Reading a minibinder interface, variant by variant

The target is a bacterial cysteine-rich CPCC domain-containing protein, or possibly one domain of it.

Target sequence: MMKKGEYLCPCCMNYSLSTEREYEVCSICGWEDDPVQFDDPDFYGGANQMSLNDARKCFEKYTNINCKKIKA

Starting minibinder: LRELRRILAGAPNLSPGELREAARLLRREKVRELRRRGIELLEVRPEETGSGLTYFQHTYRKRGREQARYYLLKDVSEPDAVPKIIRRIARRQ

Predicted structure:
Amino acid sequence: MMKKGEYLCPCCMNYSLSTEREYEVCSICGWEDDPVQFDDPDFYGGANQMSLNDARKCFEKYTNINCKKIKA
Amino acid sequence: LRELRRILAGAPNLSPGELREAARLLRREKVRELRRRGIELLEVRPEETGSGLTYFQHTYRKRGREQARYYLLKDVSEPDAVPKIIRRIARRQ
């Protein structure tokens, strides 16, 4: 529960970020912390090729880099 | 910058024309500084998510590649948003 960095990655739930909502790329799962996708978890048009909710499901299933970018 | 802040003071209830003008000013305020840093800011467009959030899509060319970044209306309304956006686009990991 204690943080490793200062901020929680919204995809993988590890404390891997030094900022929040600032386009930082999580070193663990590869999610780019896009502010639009942070505030709208079902938004598909942001910095990532999938929504945050889809990336969360992808990370739960695969536990790795497949959540970084998924090509359609 | 004064004009941009005046328009954004009406957020979140901006008309389509006000959103277009805000996008024009957002581009104008950043284009020269980004170019000094080797980045060509091509376009800023107001857009809306399916749930109704307004954002500004910034399309730019960096190292020969076209890229985009998305900034919510509430984020661009912050007093220091313009220099913050410049640093983020120029810092690209």
């Amino acid at each position: 529960m204690m943080k490793k960095g200062e901020y929680l990655c919204p995809c993988c739930m590890n404390y891997s970020l030094s900022t929040e909502r600032e386009y930082e790329v999580c070193s663990i799962c590869g999610w780019e912390d896009d502010p639009v996708q942070f505030d709208d978890p079902d938004f598909y048009g942001g910095a990532n090729q999938m929504s945050l909710n889809d990336a969360r499901k992808c990370f739960e299933k695969y536990t790795n880099i497949n959540c970084k970018k998924i090509k359609a | 910058l004064r004009e941009l802040r005046r328009i954004l003071a009406g957020a979140p209830n901006l008309s389509p024309g006000e959103l277009r003008e805000a996008a024009r000013l957002l581009r104008r305020e950043k284009v020269r500084e980004l170019r000094r840093r080797g980045i060509e800011l091509l376009e800023v467009r107001p857009e809306e998510t399916g749930s109704g959030l307004t954002y500004f899509q910034h399309t730019y060319r960096k190292r020969g590649r076209e890229q985009a970044r998305y900034y919510l209306l509430k984020d661009v309304s912050e007093p220091d948003a313009v220099p913050k956006i410049i640093r983020r686009i120029a810092r690209r990991q």

All structures and outcomes described here are computed predictions, and none has been measured in an experiment.

The first variant makes two mutations, Y71L and D75W, in the starting binder, which is our incumbent, the best design so far. Binder Y71, on strand 3, rests against target Y23, while binder D75, on helix 3, forms a salt bridge with target R21. The pair is predicted to be harmful. The variant cannot be placed on the target with confidence, so there are no new contacts to read. Losing either the aromatic ring or the charge pair could be responsible, and neither mutation is kept.

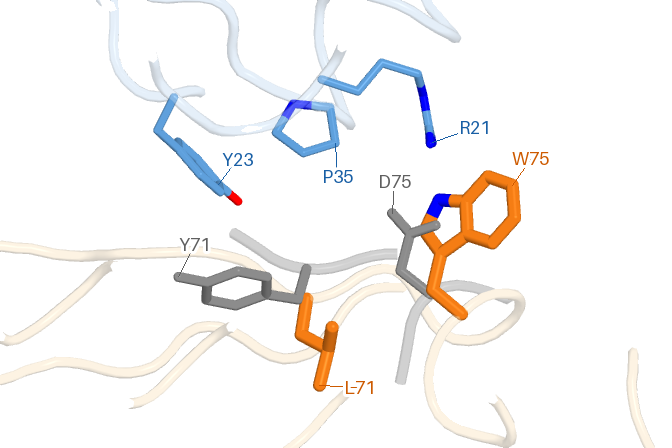
Binder mutations Y71L and D75W, overlaid on the earlier pose near target R21, Y23 and P35, with old side chains in gray, new ones in orange and target residues in blue. Only one of the repeated predictions is pictured each time, with dashes for its possible hydrogen bonds; the text follows the consensus of the predictions, so the two can differ.

Next comes D75L alone, replacing the binder aspartate that pairs with target R21 by a leucine. This is predicted to be harmful, and no reliable binding arrangement emerges. Leucine branches much as aspartate does but has no charge to offer an arginine, which suggests that the carboxylate matters here.

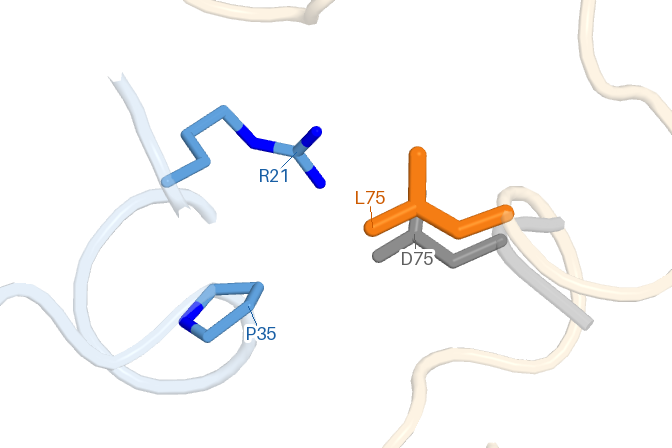
Binder D75L, overlaid on the earlier pose beside target R21 and P35.

The third variant combines L53M with D75N. Binder L53, on strand 2, lies against target D39 and D40, and binder D75 is the partner of target R21. Together the mutations are predicted to be harmful, again leaving the binder's placement uncertain. Asparagine is a close neutral mimic of aspartate, so the result fits a need for negative charge at position 75, although the longer methionine may share the blame.

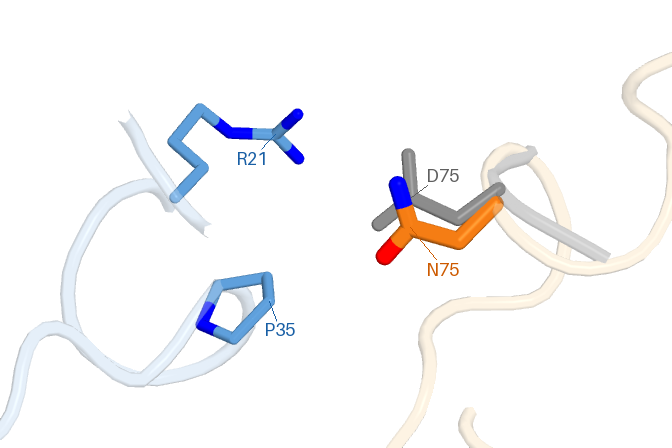
Binder D75N, overlaid on the earlier pose with target R21 and P35.

K74R changes the neighboring residue on helix 3. The binder's lysine makes a salt bridge with target D39 while sitting near the like charge of target R21. Arginine here is predicted to be harmful, and the complex has no dependable geometry. Perhaps its broad guanidinium group is harder to accommodate beside another arginine. Keeping a charge does not guarantee keeping an interaction.

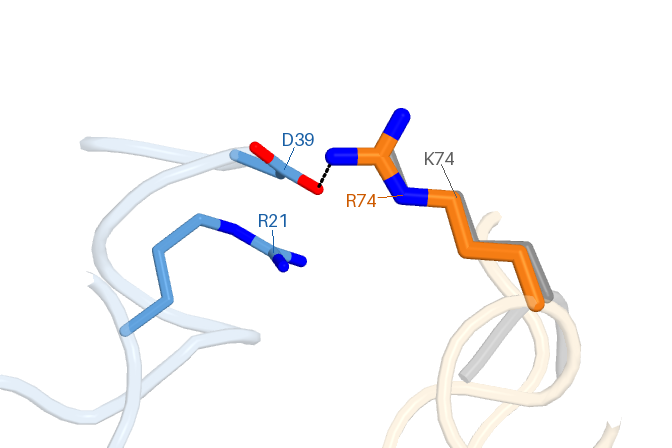
Binder K74R with target R21 and D39.

On helix 4, R88G removes a binder side chain that both leans on target E22 and pairs with its charge. The prediction is that this is harmful, so the starting design remains the incumbent. No trustworthy pose is available to inspect. Glycine offers no side chain for packing and tends to destabilize helices, and either effect could contribute.

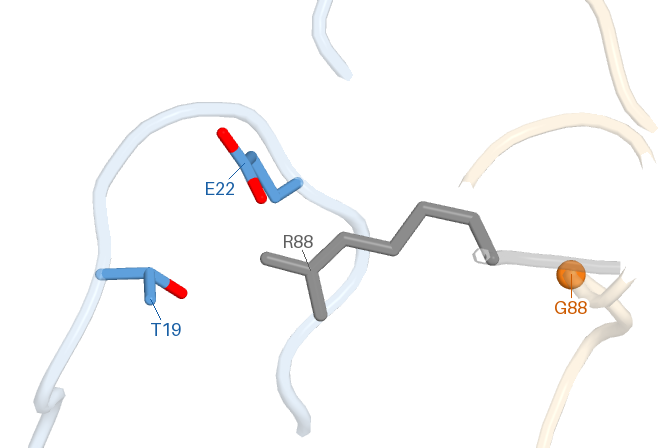
Binder R88G near target T19 and E22.

R69V alters strand 3, where the binder's arginine lies against target Y23 and forms a salt bridge with target E32. The mutation is predicted to be helpful, and this variant becomes the incumbent. Valine retains the contact with target Y23. Elsewhere, binder Y71 now reaches target P35, and binder R92 takes over the salt bridge to target E32. A plausible reading is that valine, whose beta-branched shape suits strands, steadies this segment while another arginine supplies the charge.

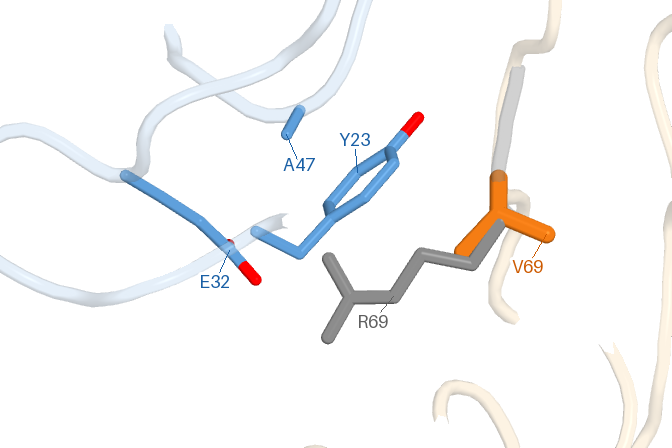
Binder R69V among target Y23, E32 and A47.

With V69 carried forward, L72D puts an acid farther along strand 3, where the binder's leucine touches target V36 and D39. It is predicted to be harmful. The aspartate gains a salt bridge to target R21, but it also sits close to the negative target D39 and no longer packs against target V36. Binder L53 loses its contact with target D39 as well. Repulsion and lost packing probably outweigh the new charge pair.

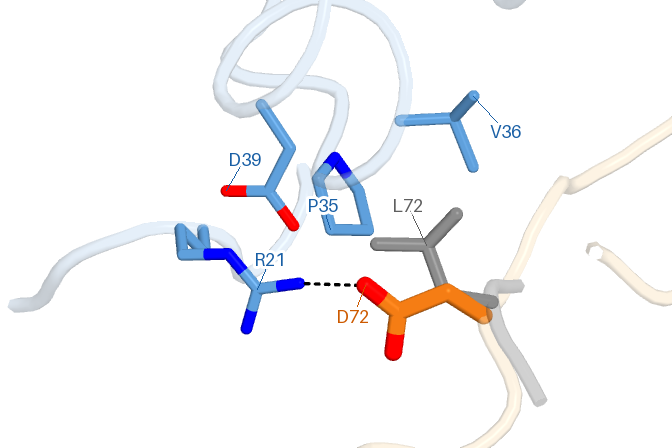
Binder L72D with target R21, P35, V36 and D39.

L72H replaces the same binder leucine, the one against target V36 and D39, with histidine. This too is predicted to be harmful, and here the binder finds no convincing placement. Taken with the aspartate result, it suggests that polar side chains at position 72 are a poor match for the nonpolar target V36.

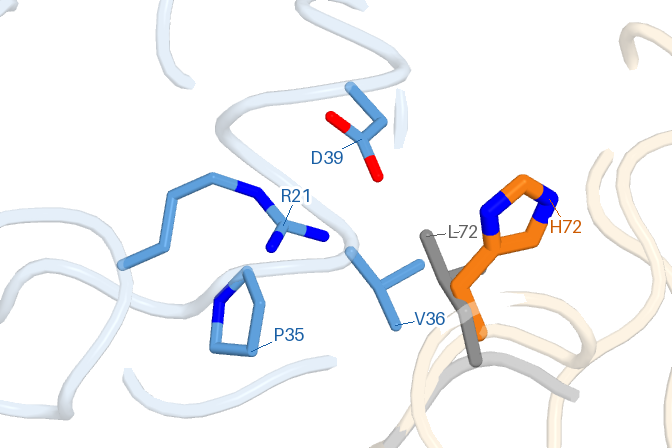
Binder L72H with target R21, P35, V36 and D39.

The next variant pairs Y70N with L72P, both on strand 3. In the incumbent, binder Y70 makes a backbone hydrogen bond to target Y23 and covers target V36 and G46, while binder L72 meets target V36 and D39. The combination is predicted to be helpful, and both mutations join V69 in a new incumbent. Binder N70 keeps the backbone bond and the contact with target V36, and it hydrogen-bonds to the backbone of target G45, as the tyrosine does in the starting design. Binder P72 sits against target P35 and V36, and binder D75 now lies near the like charge of target D39. A compact polar residue may fit the target's glycine loop more comfortably while proline preserves nonpolar contact, but this variant alone cannot divide the credit.

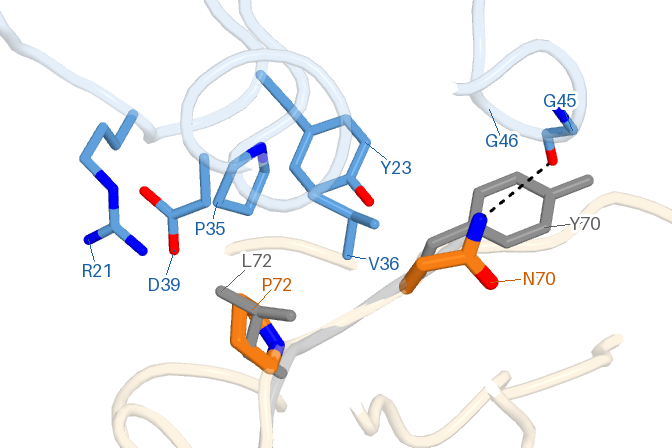
Binder Y70N and L72P with target residues including Y23, P35, V36, D39 and G45.

L53V and R88M are then made together. In the present incumbent, binder L53 touches target D39, and binder R88 lies along target E22 and Y23 with a hydrogen bond to the backbone of that glutamate. This pair is predicted to be harmful. Binder V53 only grazes target D39 and D40, and M88 keeps the packing without the hydrogen bond. Binder R87 picks up a salt bridge to target E22, but binder Y71 loses its contacts with target Y23 and P35. The interface seems to loosen beyond the mutated sites, and either change could be the cause.

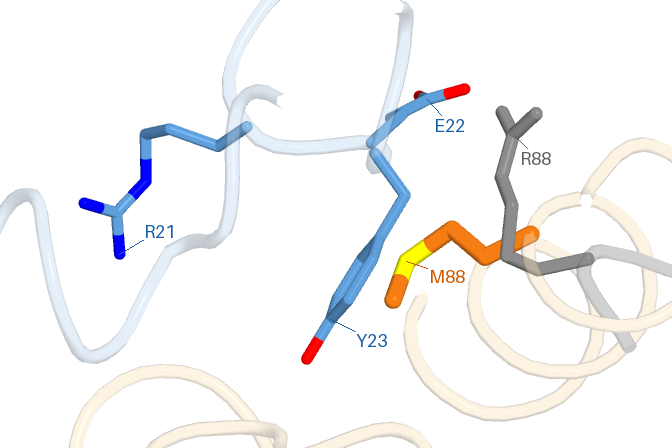
Binder R88M beside target R21, E22 and Y23.

P72L restores leucine where the binder's proline contacts target P35 and V36. The reversal is predicted to be harmless, leaving the design about level, so the incumbent keeps its proline. Leucine returns to target V36 and D39, and binder D75 is no longer close to that target aspartate. Either nonpolar residue appears to serve. Since N70 does about as well with leucine as with proline, the earlier gain probably comes mainly from Y70N.

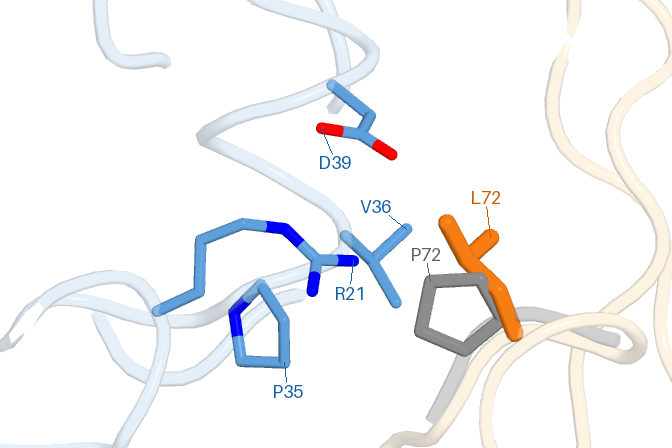
Binder P72L with target R21, P35, V36 and D39.

D75E lengthens by one methylene the binder acid that pairs with target R21 and lies near target D39. The longer side chain is predicted to be harmful. Glutamate keeps the salt bridge and escapes the nearby like charge, yet other contacts disappear: binder Y71 leaves target P35, binder K84 loses its salt bridge to target E22, and binder R88 loses its hydrogen bond to that residue's backbone. The extra reach may shift the whole binder, implying that position 75 depends on length as well as charge.

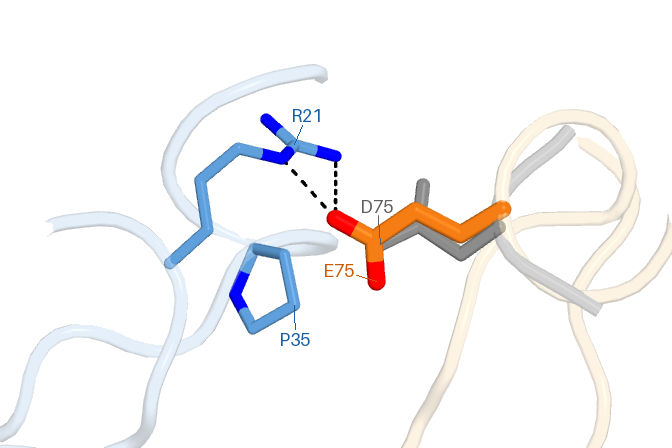
Binder D75E near target R21 and P35.

Another double variant carries P72V and R88K. Binder P72 rests on target P35 and V36, while binder R88 contacts target E22 and Y23 and hydrogen-bonds to the glutamate's backbone. The result is predicted to be very harmful. Valine touches target V36 but not P35, lysine reproduces the arginine's contacts, and binder D75 is no longer near target D39. These modest differences do not explain so large a drop, and neither mutation can be singled out.

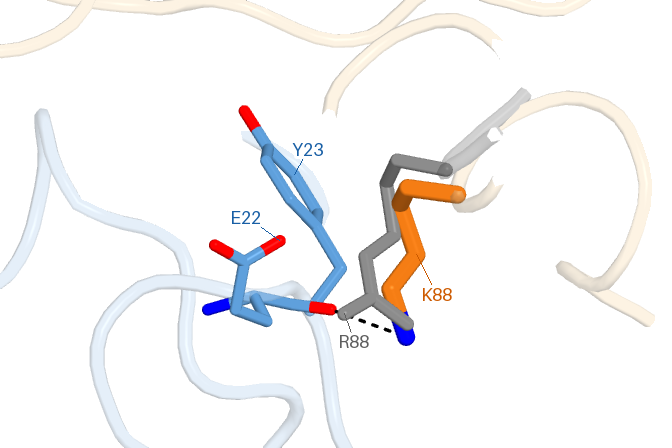
Binder R88K with target E22 and Y23.

L53A trims the binder's strand 2 leucine, which lies against target D39, to a methyl group. On its own, this is predicted to be harmful. Alanine makes no consistent contact with the target, and easing binder D75 away from target D39 does not compensate. Position 53 probably needs enough length to reach across the interface, which agrees with the marginal contact seen for valine.

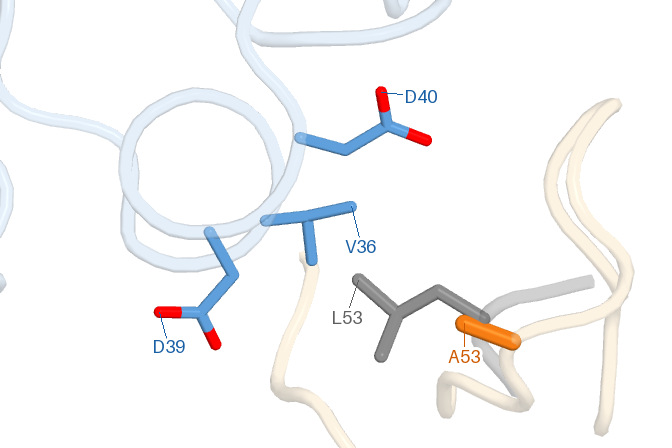
Binder L53A with target V36, D39 and D40.

V69P and N70H change adjacent residues of strand 3. Binder V69 contacts target Y23, and binder N70 touches target V36 while hydrogen-bonding to target Y23 and G45. The two together are predicted to be severely harmful, with no credible bound arrangement. Proline lacks a backbone NH and might distort the strand just where it meets the target, while histidine might not fit the site that asparagine occupies. Their effects cannot be separated here.

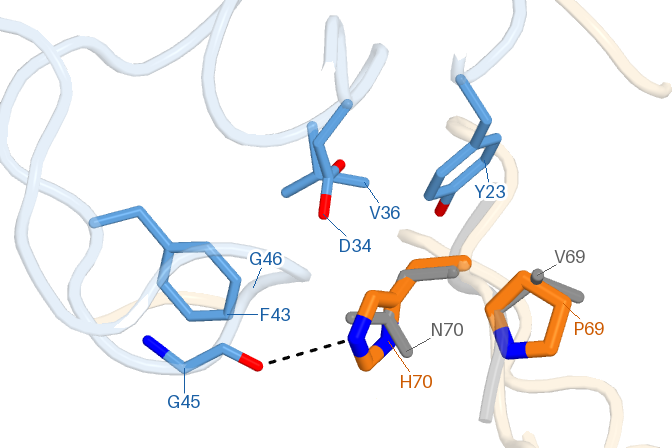
Binder V69P and N70H with target residues including Y23, V36, F43 and G45.

On strand 1, T49M replaces a binder threonine that hydrogen-bonds to target D40 and sits against target F43. Methionine is predicted to be strongly harmful, and the binder can no longer be positioned reliably. Threonine offers a hydroxyl for the acid and a methyl for the ring within a small volume. Methionine lacks the hydroxyl and may also be too long for the space.

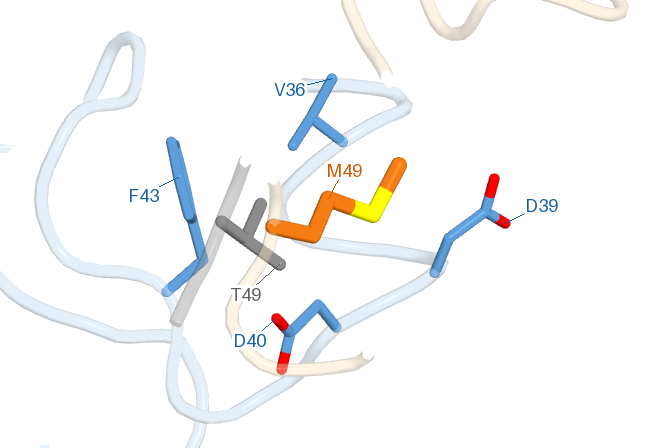
Binder T49M with target V36, D39, D40 and F43.

R88V returns to helix 4 and the binder arginine that lies along target E22 and Y23, hydrogen-bonded to the backbone of the former. This mutation is predicted to be very helpful, and the variant becomes the incumbent. Valine keeps contact with both target residues. Binder R91, about a helical turn away, now hydrogen-bonds to both their backbones, and binder L53 gains contact with target V36. A compact nonpolar side chain may let the helix settle so that R91 can engage. That would fit the other substitutions, since glycine offers no packing and methionine and lysine remain long, although those two are seen only alongside other mutations.

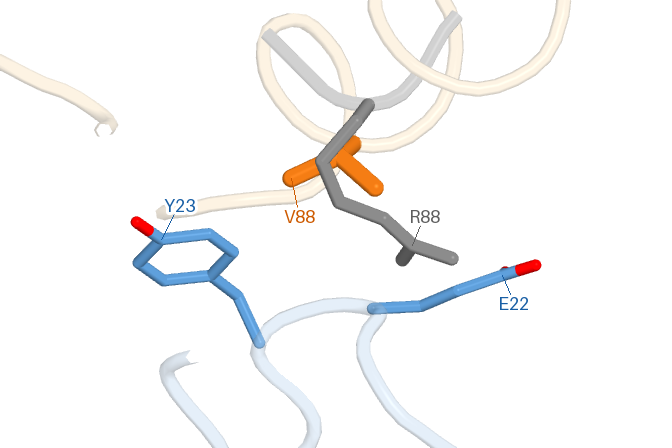
Binder R88V with target E22 and Y23.

This variant is the best overall. It carries R69V, Y70N, L72P and R88V, is predicted to be far better than the starting design, and has a confidently modelled interface.

Final sequence: LRELRRILAGAPNLSPGELREAARLLRREKVRELRRRGIELLEVRPEETGSGLTYFQHTYRKRGREQAVNYPLKDVSEPDAVPKIIRVIARRQ

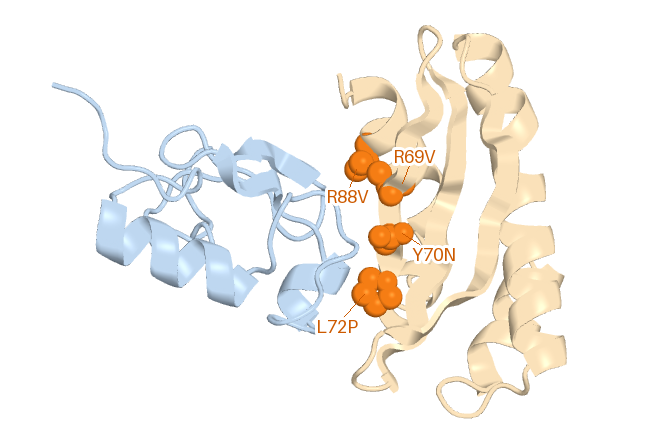
The whole final complex, with the target in pale blue, the binder in pale orange and the side chains that differ from the start as orange spheres.

Against this target, the predictions favor a binder whose strand 3 fits compactly against target Y23, P35 and V36. That means valine at binder position 69, asparagine at 70 to hydrogen-bond with target Y23 and G45, and proline or leucine at 72. Tyrosine stays at 71, where it contacts target Y23 and P35, though its contribution is never isolated. On helix 4 they favor a short nonpolar valine at 88, with polar contacts supplied around it: binder K84 to target E22, binder R91 to the target backbone, and binder R92 to target E32.

Elsewhere the predictions favor keeping what is there. Binder T49 and S51 offer small hydroxyl side chains to target D40, and a leucine at binder position 53 reaches target V36 and D39. Lysine at binder 74 and aspartate at 75 pair with target D39 and R21 respectively, and even replacements of the same charge fare worse. The binder changes to avoid are methionine at 49, shortening at 53, aspartate or histidine at 72, loss of the charge at 75 and glycine at 88, along with the combinations of P69 with H70 and V72 with K88. A salt bridge gained or lost is a poor guide by itself, so judge each mutation by what happens across the whole predicted interface.